The target is an ankyrin repeat domain-containing protein from Gammaproteobacteria: MTEEFRLLIERGDVEGIRSALAREPVLANRTIRWFLNQENESDPLHFVSDCVGHGWLTNGNEGAIAEALLAHGAAIEGAGDRESPLIASASLSAETVSKVLVEAGAELEATSIFGARALHWAAWVGTPSTVELLVAHNADIEARCSEFGASPLFWAVHGYGPDGPTPKKDQVGVVRVLIGAGASVDTMNKHGLSALELSKHCQNGDMYELLRQSCA

The starting binder is a nanobody: QVQLVESGGGLVQAGDSLRVSCAGSGFPVPILESGWFRQAPGKEREFVASINLLGRAKYADSVRGRFTISRDNAESMMYLQMNSLKPEDTAVYYCAARPLLLGTRRISGDYDYWGQGTQVTVSS

Folding the sequences together gives this model.
């Protein structure tokens, strides 16, 4: 039953999921309907990250669930008519799901709202391990989102600043990874604002100092 | 549990200014976009203004130049400054929030969280 399968994912029940998929492989791609203030639909591989983001799935099994879904034929790019599972996992800080997807060959340069790619979202939310993984798989470290003309480095600094997500994760670590990979600190967005200039608005001087030192 | 609570509504004269506020709490994920909507008696709810996670604001044509949306993410607050108020601005004003959920197909619309509303009345 689709409702039973949804609950297995929400609970992080990997063995229950494997058993269900062995009996009914079509579940790997069957749309999951769920309700939170309105009706929502997700592909199963997306839904794993939705569960992490909403705090329903907390036992650390999300990577194993993504592996089980892929092993039973889940489409790595989902249905293809919306943001990819990789963008979902990157934006929701589902780091082990992102790792499974990248290692399984997920498209790294697919775009989302704002023309943002997985690397922009991972940078914004502050997950250095995911950023490092994407860079190691040759994600474009200088890709510019369409809405703001902003690089992943700019997104990391914005995520560290007062308008970014709370609580903060590790946007400083993301900046170190991107600089180490050769990211430009002075590329300007559509409004003439660079990551370096934006960093002056952070609550303390550590982000600005890190970026300033990279100019030398 | 997610809550959005509006405040600052009231009765004012045409030409006056008023600021309404929206306090948010309980969000499990970052907010992609926050907005203000309004509903006058006998009319459908209409968009007023929104602000996205990177600070880009959008306005309905009927309020552009008179209303300003802003936010204070550290205090989980969103504001709508309403200047040069007209009787046609009379409505219940609702704040709303769109969570950062990418790849999820939403059936009813873009905004998942709604407040209960605050009444703004502009007398002529």
């Amino acid at each position: 039953m689709t409702e039973e399968f949804r609950l297995l994912i929400e609970r992080g029940d990997v063995e229950g999921i494997r058993s269900a998929l062995a009996r009914e492989p079509v579940l790997a791609n069957r749309t999951i309907r769920w309700f939170l203030n309105q009706e929502n639909e997700s592909d199963p591989l997306h839904f794993v990250s939705d569960c992490v983001g909403h705090g329903w799935l907390t036992n650390g099994n999300e990577g194993a669930i993504a592996e089980a879904l892929l092993a039973h034929g889940a489409a790595i790019e989902g249905a293809g008519d919306r943001e990819s599972p990789l963008i979902a996992s990157a934006s929701l800080s589902a780091e082990t799901v992102s790792k499974v997807l990248v290692e399984a060959g997920a498209e790294l340069e697919a775009t989302s709202i704002f023309g943002a790619r997985a690397l922009h979202w991972a940078a914004w939310v502050g997950t250095p391990s995911t950023v490092e993984l994407l860079v190691a798989h040759n994600a474009d470290i200088e890709a510019r989102c369409s809405e703001f003309g902003a690089s992943p480095l700019f997104w990391a600094v914005h995520g560290y600043g007062p308008d970014g997500p709370t609580p903060k994760k590790d946007q400083v670590g993301v900046v170190r990874v991107l600089i180490g990979a050769g990211a430009s600190v002075d590329t300007m967005n559509k409004h003439g604002l660079s990551a370096l200039e934006l960093s002056k608005h952070c609550q303390n001087g550590d982000m600005y100092e890190l970026l300033r030192q990279s100019c030398a | 549990q997610v809550q959005l609570v509006e405040s600052g509504g009231g009765l004012v004269q045409a030409g006056d200014s008023l600021r309404v506020s929206c306090a948010g709490s309980g969000f499990p994920v970052p907010i992609l976009e926050s907005g203000w909507f309004r509903q006058a008696p006998g009319k459908e709810r209409e968009f007023v203004a929104s602000i996205n996670l990177l600070g880009r604001a959008k306005y309905a044509d009927s309020v552009r130049g008179r209303f300003t949306i802003s936010r204070d993410n550290a205090e989980s607050m969103m504001y709508l400054q309403m200047n040069s108020l007209k009787p046609e601005d009379t409505a219940v004003y609702y704040c709303a929030a769109r969570p950062l959920l990418l790849g999820t197909r939403r059936i009813s619309g873009d905004y998942d969280y709604w407040g209960q509303g605050t009444q703004v009345t502009v007398s002529s």

Residues are numbered sequentially along each chain, with no antibody scheme. The site combines an aromatic patch (target Phe114, Trp121, Trp124, Phe148, Trp155) with a polar stretch (target Asn37 to Ser42). The binder's CDR1 and CDR2 loops cover much of the patch, while CDR3 reaches from its edge along the polar stretch. All structures and binding effects here are computed predictions, not measurements. Each mutant is built on, and compared with, the best design so far, called the working design.

True or false: Leu102Pro + Arg105Lys weakens predicted binding? True, so the starting design stays. Binder Leu102 nestles against target Glu83, Ile87 and Trp121, whereas proline offers only a backbone hydrogen bond to target His46. Lysine keeps arginine's backbone pairing with target Glu41 but loses the salt bridge. Either loss could matter.

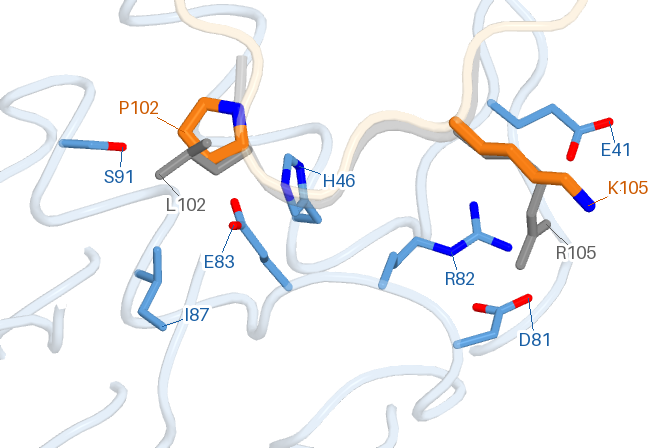
Leu102Pro + Arg105Lys, with old side chains gray, new ones orange, and target residues including Glu41, His46, Glu83 and Ile87 blue. Here and below, any dashes link polar atoms that lie close in one sampled model; the text counts only contacts that most of the models share.

True or false: relative to the working design, Pro28Lys would favor binding? True in the prediction, and it is carried forward. Both residues lie against target His54, while binder framework residue Asn73 gains hydrogen bonds to target Gly164 and Thr166. Removing a rigid proline may let CDR1 settle differently.

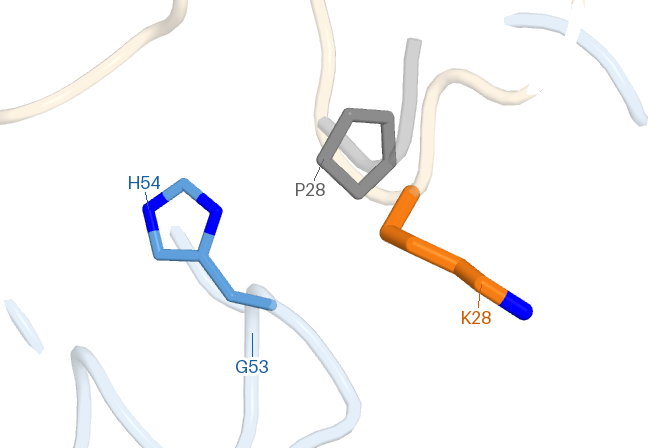
Pro28Lys beside target Gly53 and His54.

Does Arg105Leu + Asp112Tyr make the binder stickier? No, it is predicted to be far less sticky and is dropped. Binder Arg105 forms a salt bridge with target Glu41, which leucine cannot do, and binder Asp112 bonds through its backbone to target Asn37. The mutant cannot be placed reliably, so its contacts are unknown.

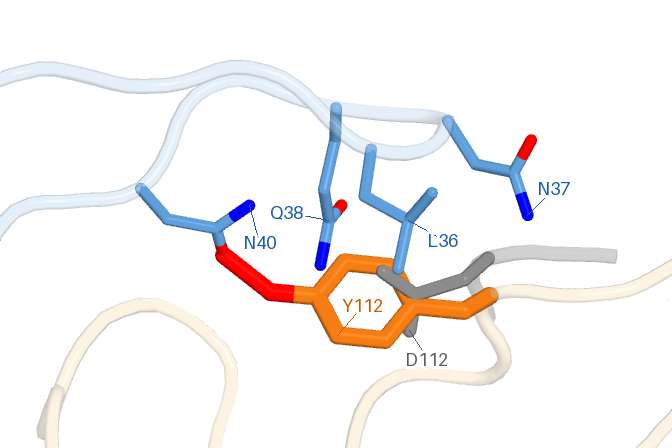
Asp112Tyr with target Leu36, Asn37 and Gln38.

Where does Arg106Tyr + Ile107Tyr stand relative to the working design? Far behind in modelled binding, so it is discarded. Binder Arg106 rests on target Gln38, and binder Ile107 pairs backbones with target Glu39 while touching Glu41. Neither tyrosine holds a steady contact, suggesting that adjacent bulky rings fit this polar stretch poorly.

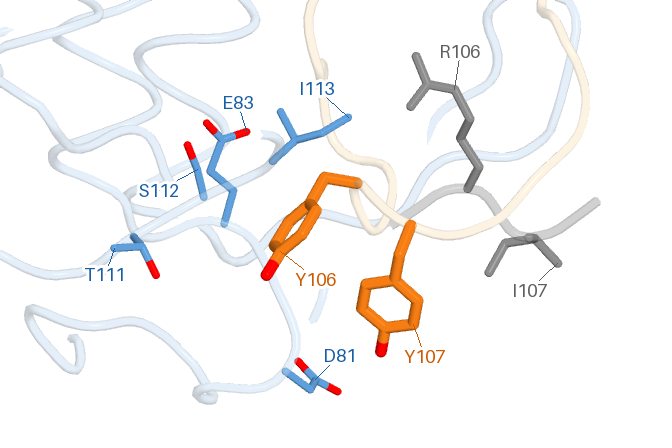
Arg106Tyr + Ile107Tyr, with the old binder overlaid on the new pose, near target Asp81, Glu83 and Ile113.

What happens when the binder carries Lys28Thr + Leu53Asn? Predicted binding deteriorates sharply, and the working design stands. Beforehand, binder Lys28 touches target His54, and binder Leu53 sits among target Phe114, Trp121 and Trp124. Polar asparagine may suit those rings poorly, but no dependable pose emerges to confirm this.

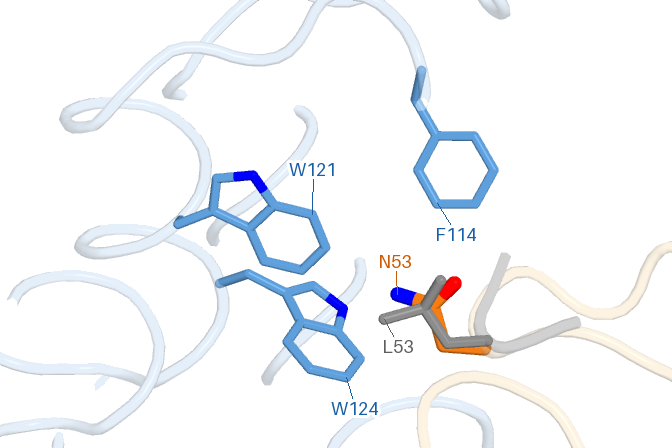
Leu53Asn with target Phe114, Trp121 and Trp124.

True or false: Ala57Ile + Ile107Leu makes a weaker binder? False, it is predicted to be stronger, and both mutations join the working design. Binder Leu107 preserves isoleucine's contacts with target Glu39 and Glu41 and adds a backbone hydrogen bond to Gln38. Binder position 57 has no steady target contact before or after. Leucine may seat CDR3 better, though an indirect contribution from Ile57 remains possible.

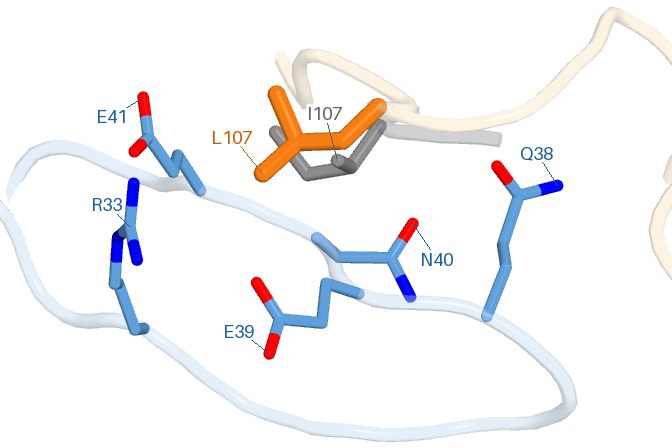
Ile107Leu beside target Gln38, Glu39 and Glu41.

True or false: Arg56Lys + Arg106Asn would favor binding? False, it is expected to disfavor binding and is set aside. Lysine retains the salt bridge to target Glu147 and adds contact with Phe148, while asparagine still touches target Gln38. However, binder Leu107 and Ser108 lose their backbone bonds to that glutamine, which a new Ser108 side-chain bond may not offset.

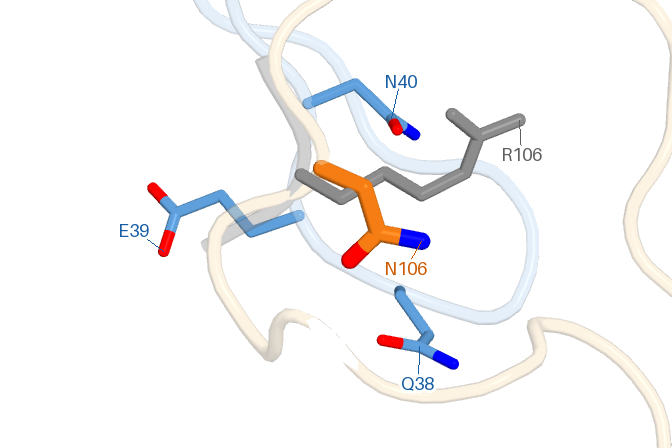
Arg106Asn near target Gln38, Glu39 and Asn40.

Does Lys28Thr + Leu53Asn make the binder stickier now that Ile57 and Leu107 are present? No, it is modelled as less sticky, though less drastically than before, and is not kept. Threonine adds hydrogen bonds to the target backbone at Gly53 and His54. Asparagine retains leucine's contact with target Trp124 but loses Trp121, so lost hydrophobic packing may outweigh the polar gains.

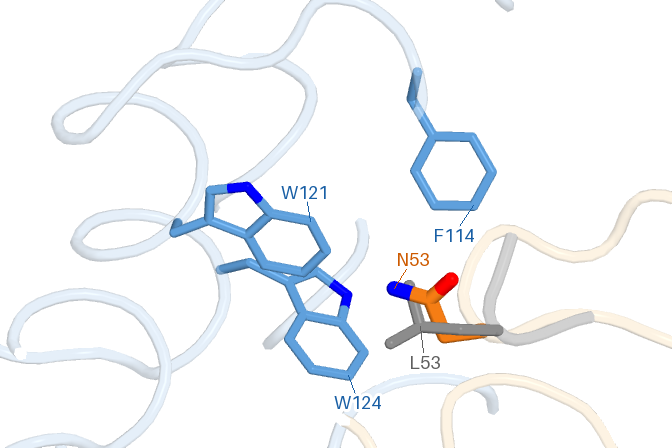
Leu53Asn alongside target Phe114, Trp121 and Trp124.

Where does Lys28Ile stand against the working design? About level in predicted binding, so lysine stays. Both side chains lean on target His54. This suggests that the earlier gain owes more to removing proline than to adding charge.

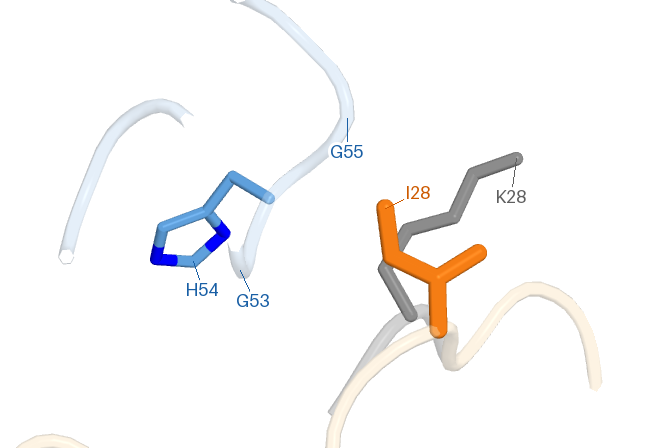
Lys28Ile beside target Gly53, His54 and Gly55.

What happens to binding with Arg106Tyr + Tyr111Glu? It is predicted to deteriorate greatly, and the pair is dropped. Binder Arg106 lies against target Gln38, which binder Tyr111 only grazes. With no trustworthy placement for the mutant, contacts cannot explain the decline.

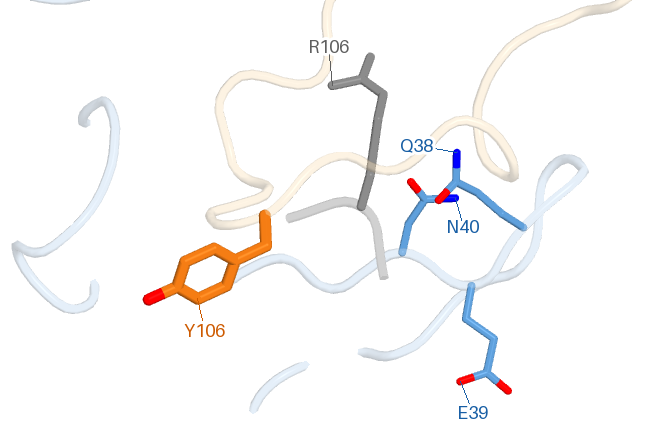
Arg106Tyr, overlaid on the earlier design's pose, near target Gln38, Glu39 and Asn40.

True or false: Leu54Ile + Ser108Val weakens computed binding? True, so neither is adopted. Binder Leu54 spans target Phe114, Glu147, Phe148 and Trp155, but isoleucine reaches only the phenylalanines. Valine keeps serine's backbone bond to target Gln38 without its packing. Both replacements branch close to the backbone, so shape may be the difficulty.

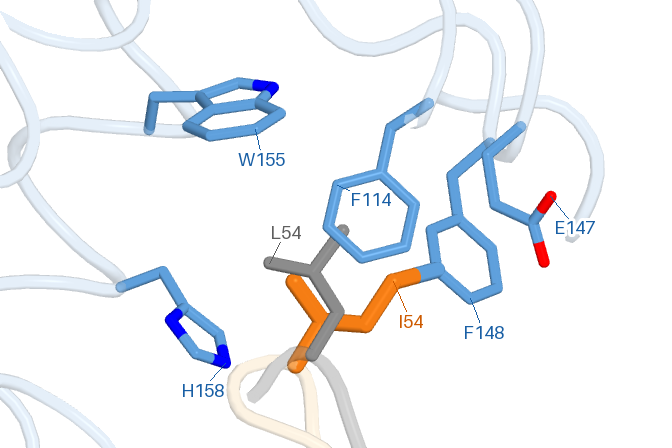
Leu54Ile with target Phe114, Glu147, Phe148 and Trp155.

True or false: Arg105Tyr + Ser108Thr would favor binding? False, the prediction strongly disfavors it, and the working design stays. Binder Arg105 and Ser108 hold target Glu41 and Gln38 respectively, while neither replacement makes a lasting contact. Binder Thr104 also loses its hydrogen bond to target Ser42, suggesting that this part of CDR3 comes loose.

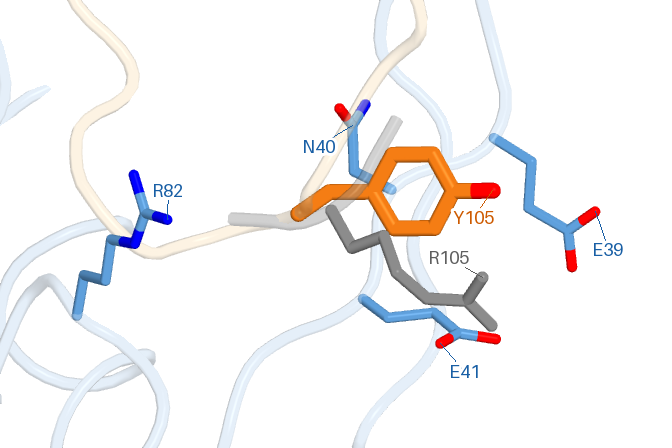
Arg105Tyr near target Glu39, Glu41 and Arg82.

Does Leu100Gly + Arg106Lys make the binder stickier? No, it is computed to be less sticky and is discarded. Glycine gives up leucine's packing against target Trp121, and lysine loses arginine's contact with target Gln38. Binder Leu32, Asn52 and Leu53 gain contacts, apparently without compensating.

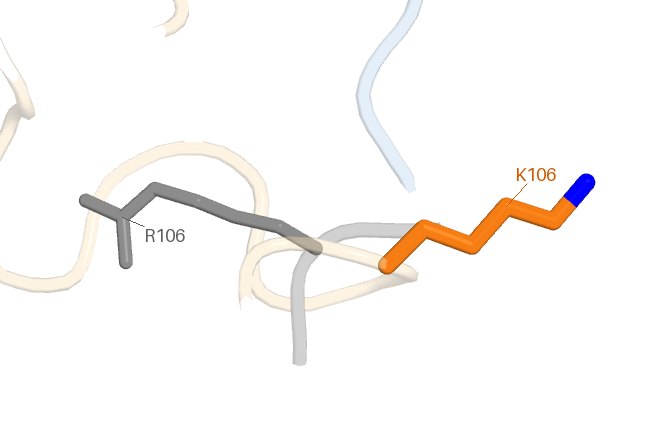
Arg106Lys, with the old binder overlaid on the new pose and no target residue close enough to draw.

Where does Asn52Tyr + Leu54Ser stand relative to the working design? Behind in predicted binding, so it is left out. Tyrosine touches target Phe114 as asparagine does, but serine loses leucine's reach to target Glu147 and Trp155. The salt bridge from binder Arg71 to target Asp163 also disappears. As with Leu54Ile, poorer coverage of the aromatic patch may contribute.

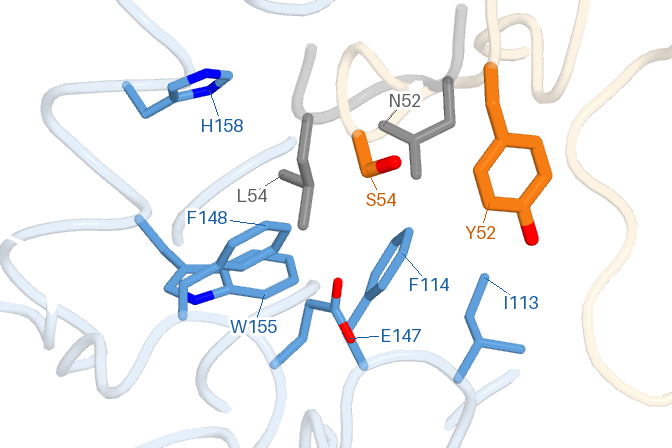
Asn52Tyr + Leu54Ser with target Phe114, Glu147, Phe148 and Trp155.

What happens when the binder carries Val29Thr? Binding is expected to deteriorate, so valine stays. Both residues touch target Gly53 and Leu92, but threonine replaces a methyl with a hydroxyl, plausibly a poor trade on a nonpolar surface. Binder Leu107 and Gly109 also lose backbone bonds to target Gln38, although binder Asp110 gains one.

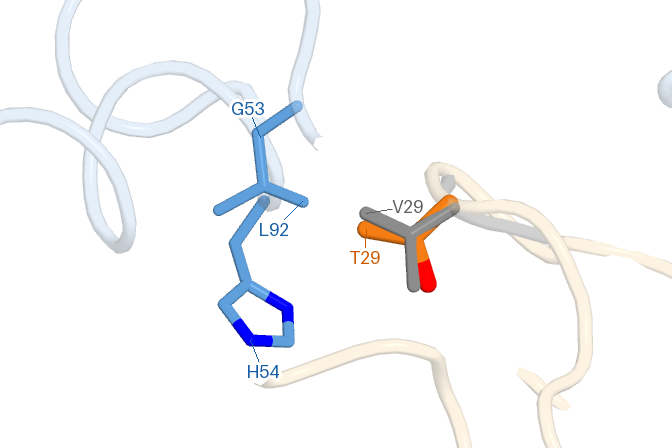
Val29Thr beside target Gly53, His54 and Leu92.

True or false: Leu100His + Arg105His makes a weaker binder? False, predicted binding barely shifts, and the working design is unchanged. Binder His100 keeps leucine's contact with target Trp121 and adds a hydrogen bond to Ser91. Binder His105 merely brushes target Glu41, losing the salt bridge and backbone pairing. Gains and losses may cancel.

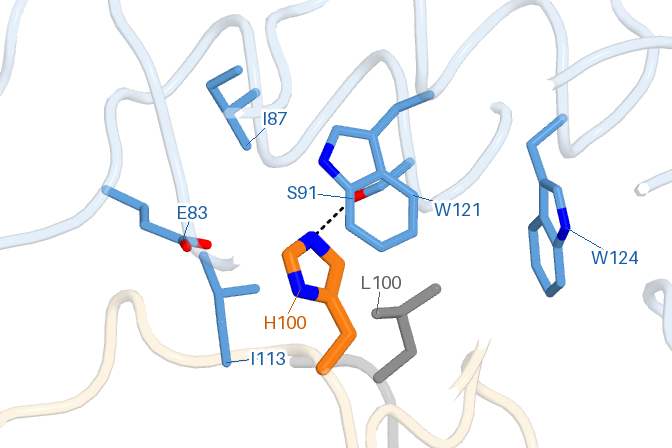
Leu100His near target Ser91, Trp121 and Trp124.

True or false: Pro99Leu + Thr104Ile would favor binding? True in the prediction, and this mutant becomes the working design. Isoleucine gives up threonine's hydrogen bonds to target Ser42 and Asp50 but still lies against Trp34 and Asn40. Binder Leu99 grazes target Leu36 and His54, where proline has no steady contact, and binder Leu101 gains target Leu92. A more hydrophobic partner for the tryptophan, a less constrained loop, or both could explain the gain.

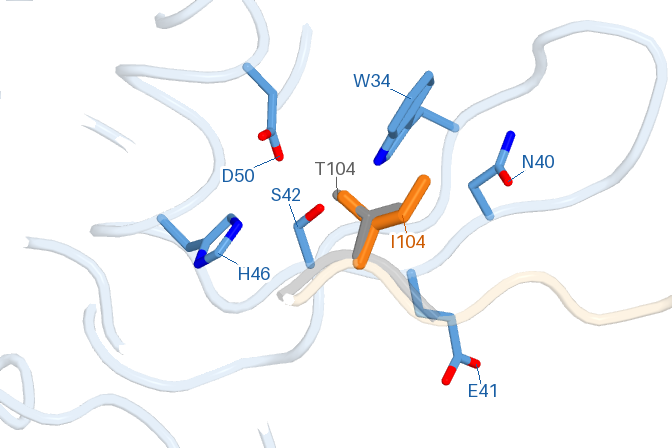
Thr104Ile with target Trp34, Asn40, Ser42 and Asp50.

Does Leu99Phe + Leu102Phe make the binder stickier? No, it is predicted to be far less sticky and is dropped. Binder Phe99 loses leucine's light contacts, while Phe102 keeps its predecessor's partners and adds target Ala88, Ser91 and Ile113. Meanwhile binder Leu54 loses target Phe114 and Glu147, and binder Leu101 loses target Leu92. The extra bulk may disturb the wider fit.

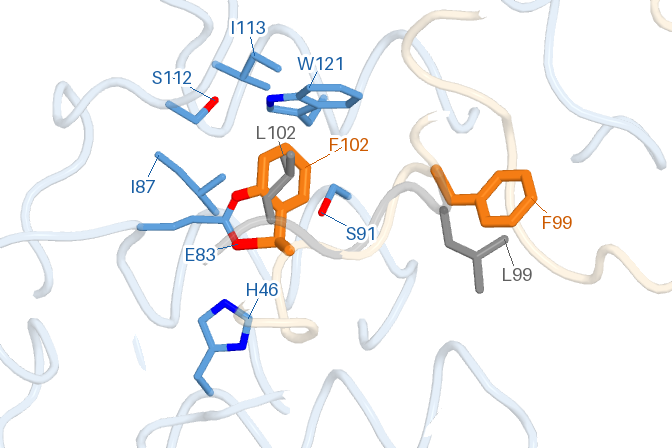
Leu99Phe + Leu102Phe near target His46, Glu83, Ile87 and Trp121.

The best design overall carries Pro28Lys + Ala57Ile + Pro99Leu + Thr104Ile + Ile107Leu, has a confidently modelled interface, and is predicted to bind far better than the start: QVQLVESGGGLVQAGDSLRVSCAGSGFKVPILESGWFRQAPGKEREFVASINLLGRIKYADSVRGRFTISRDNAESMMYLQMNSLKPEDTAVYYCAARLLLLGIRRLSGDYDYWGQGTQVTVSS

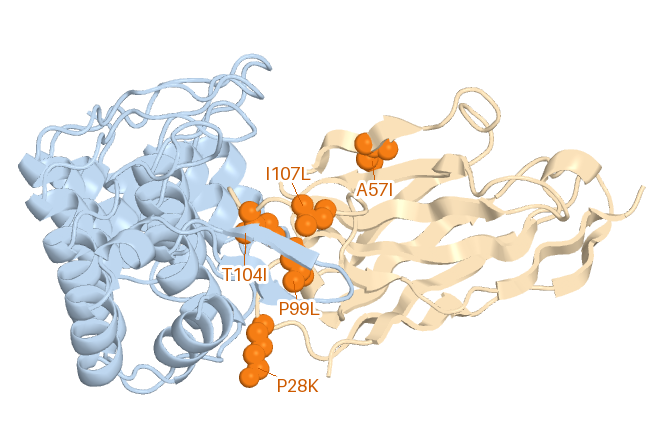
The final complex, with the target pale blue, the binder pale orange and side chains that differ from the start as orange spheres.

Against this target, the predictions favor aliphatic side chains of fitting shape. Binder Val29 meets target Leu92, binder Leu53 and Leu54 cover the aromatic patch, and binder leucines 100 to 102 span target His54, Ile87 and Trp121. They also favor replacing binder Pro28, with lysine and isoleucine about equal. Leu99 with Ile104, and Ile57 with Leu107, are supported only as pairs.

Along the polar stretch, the favored CDR3 lays its backbone against target Asn37, Gln38, Glu39 and Glu41. Binder arginines 56, 71 and 105 meet target Glu147, Asp163 and Glu41 respectively, although His105 is tolerated alongside His100.

The predictions disfavor threonine at binder position 29. They also disfavor mutants with small polar residues at 53 or 54, isoleucine at 54, glycine at 100, proline at 102, phenylalanines at 99 and 102, or tyrosine at 105 to 107, though each of these comes from paired mutations whose separate effects are unknown.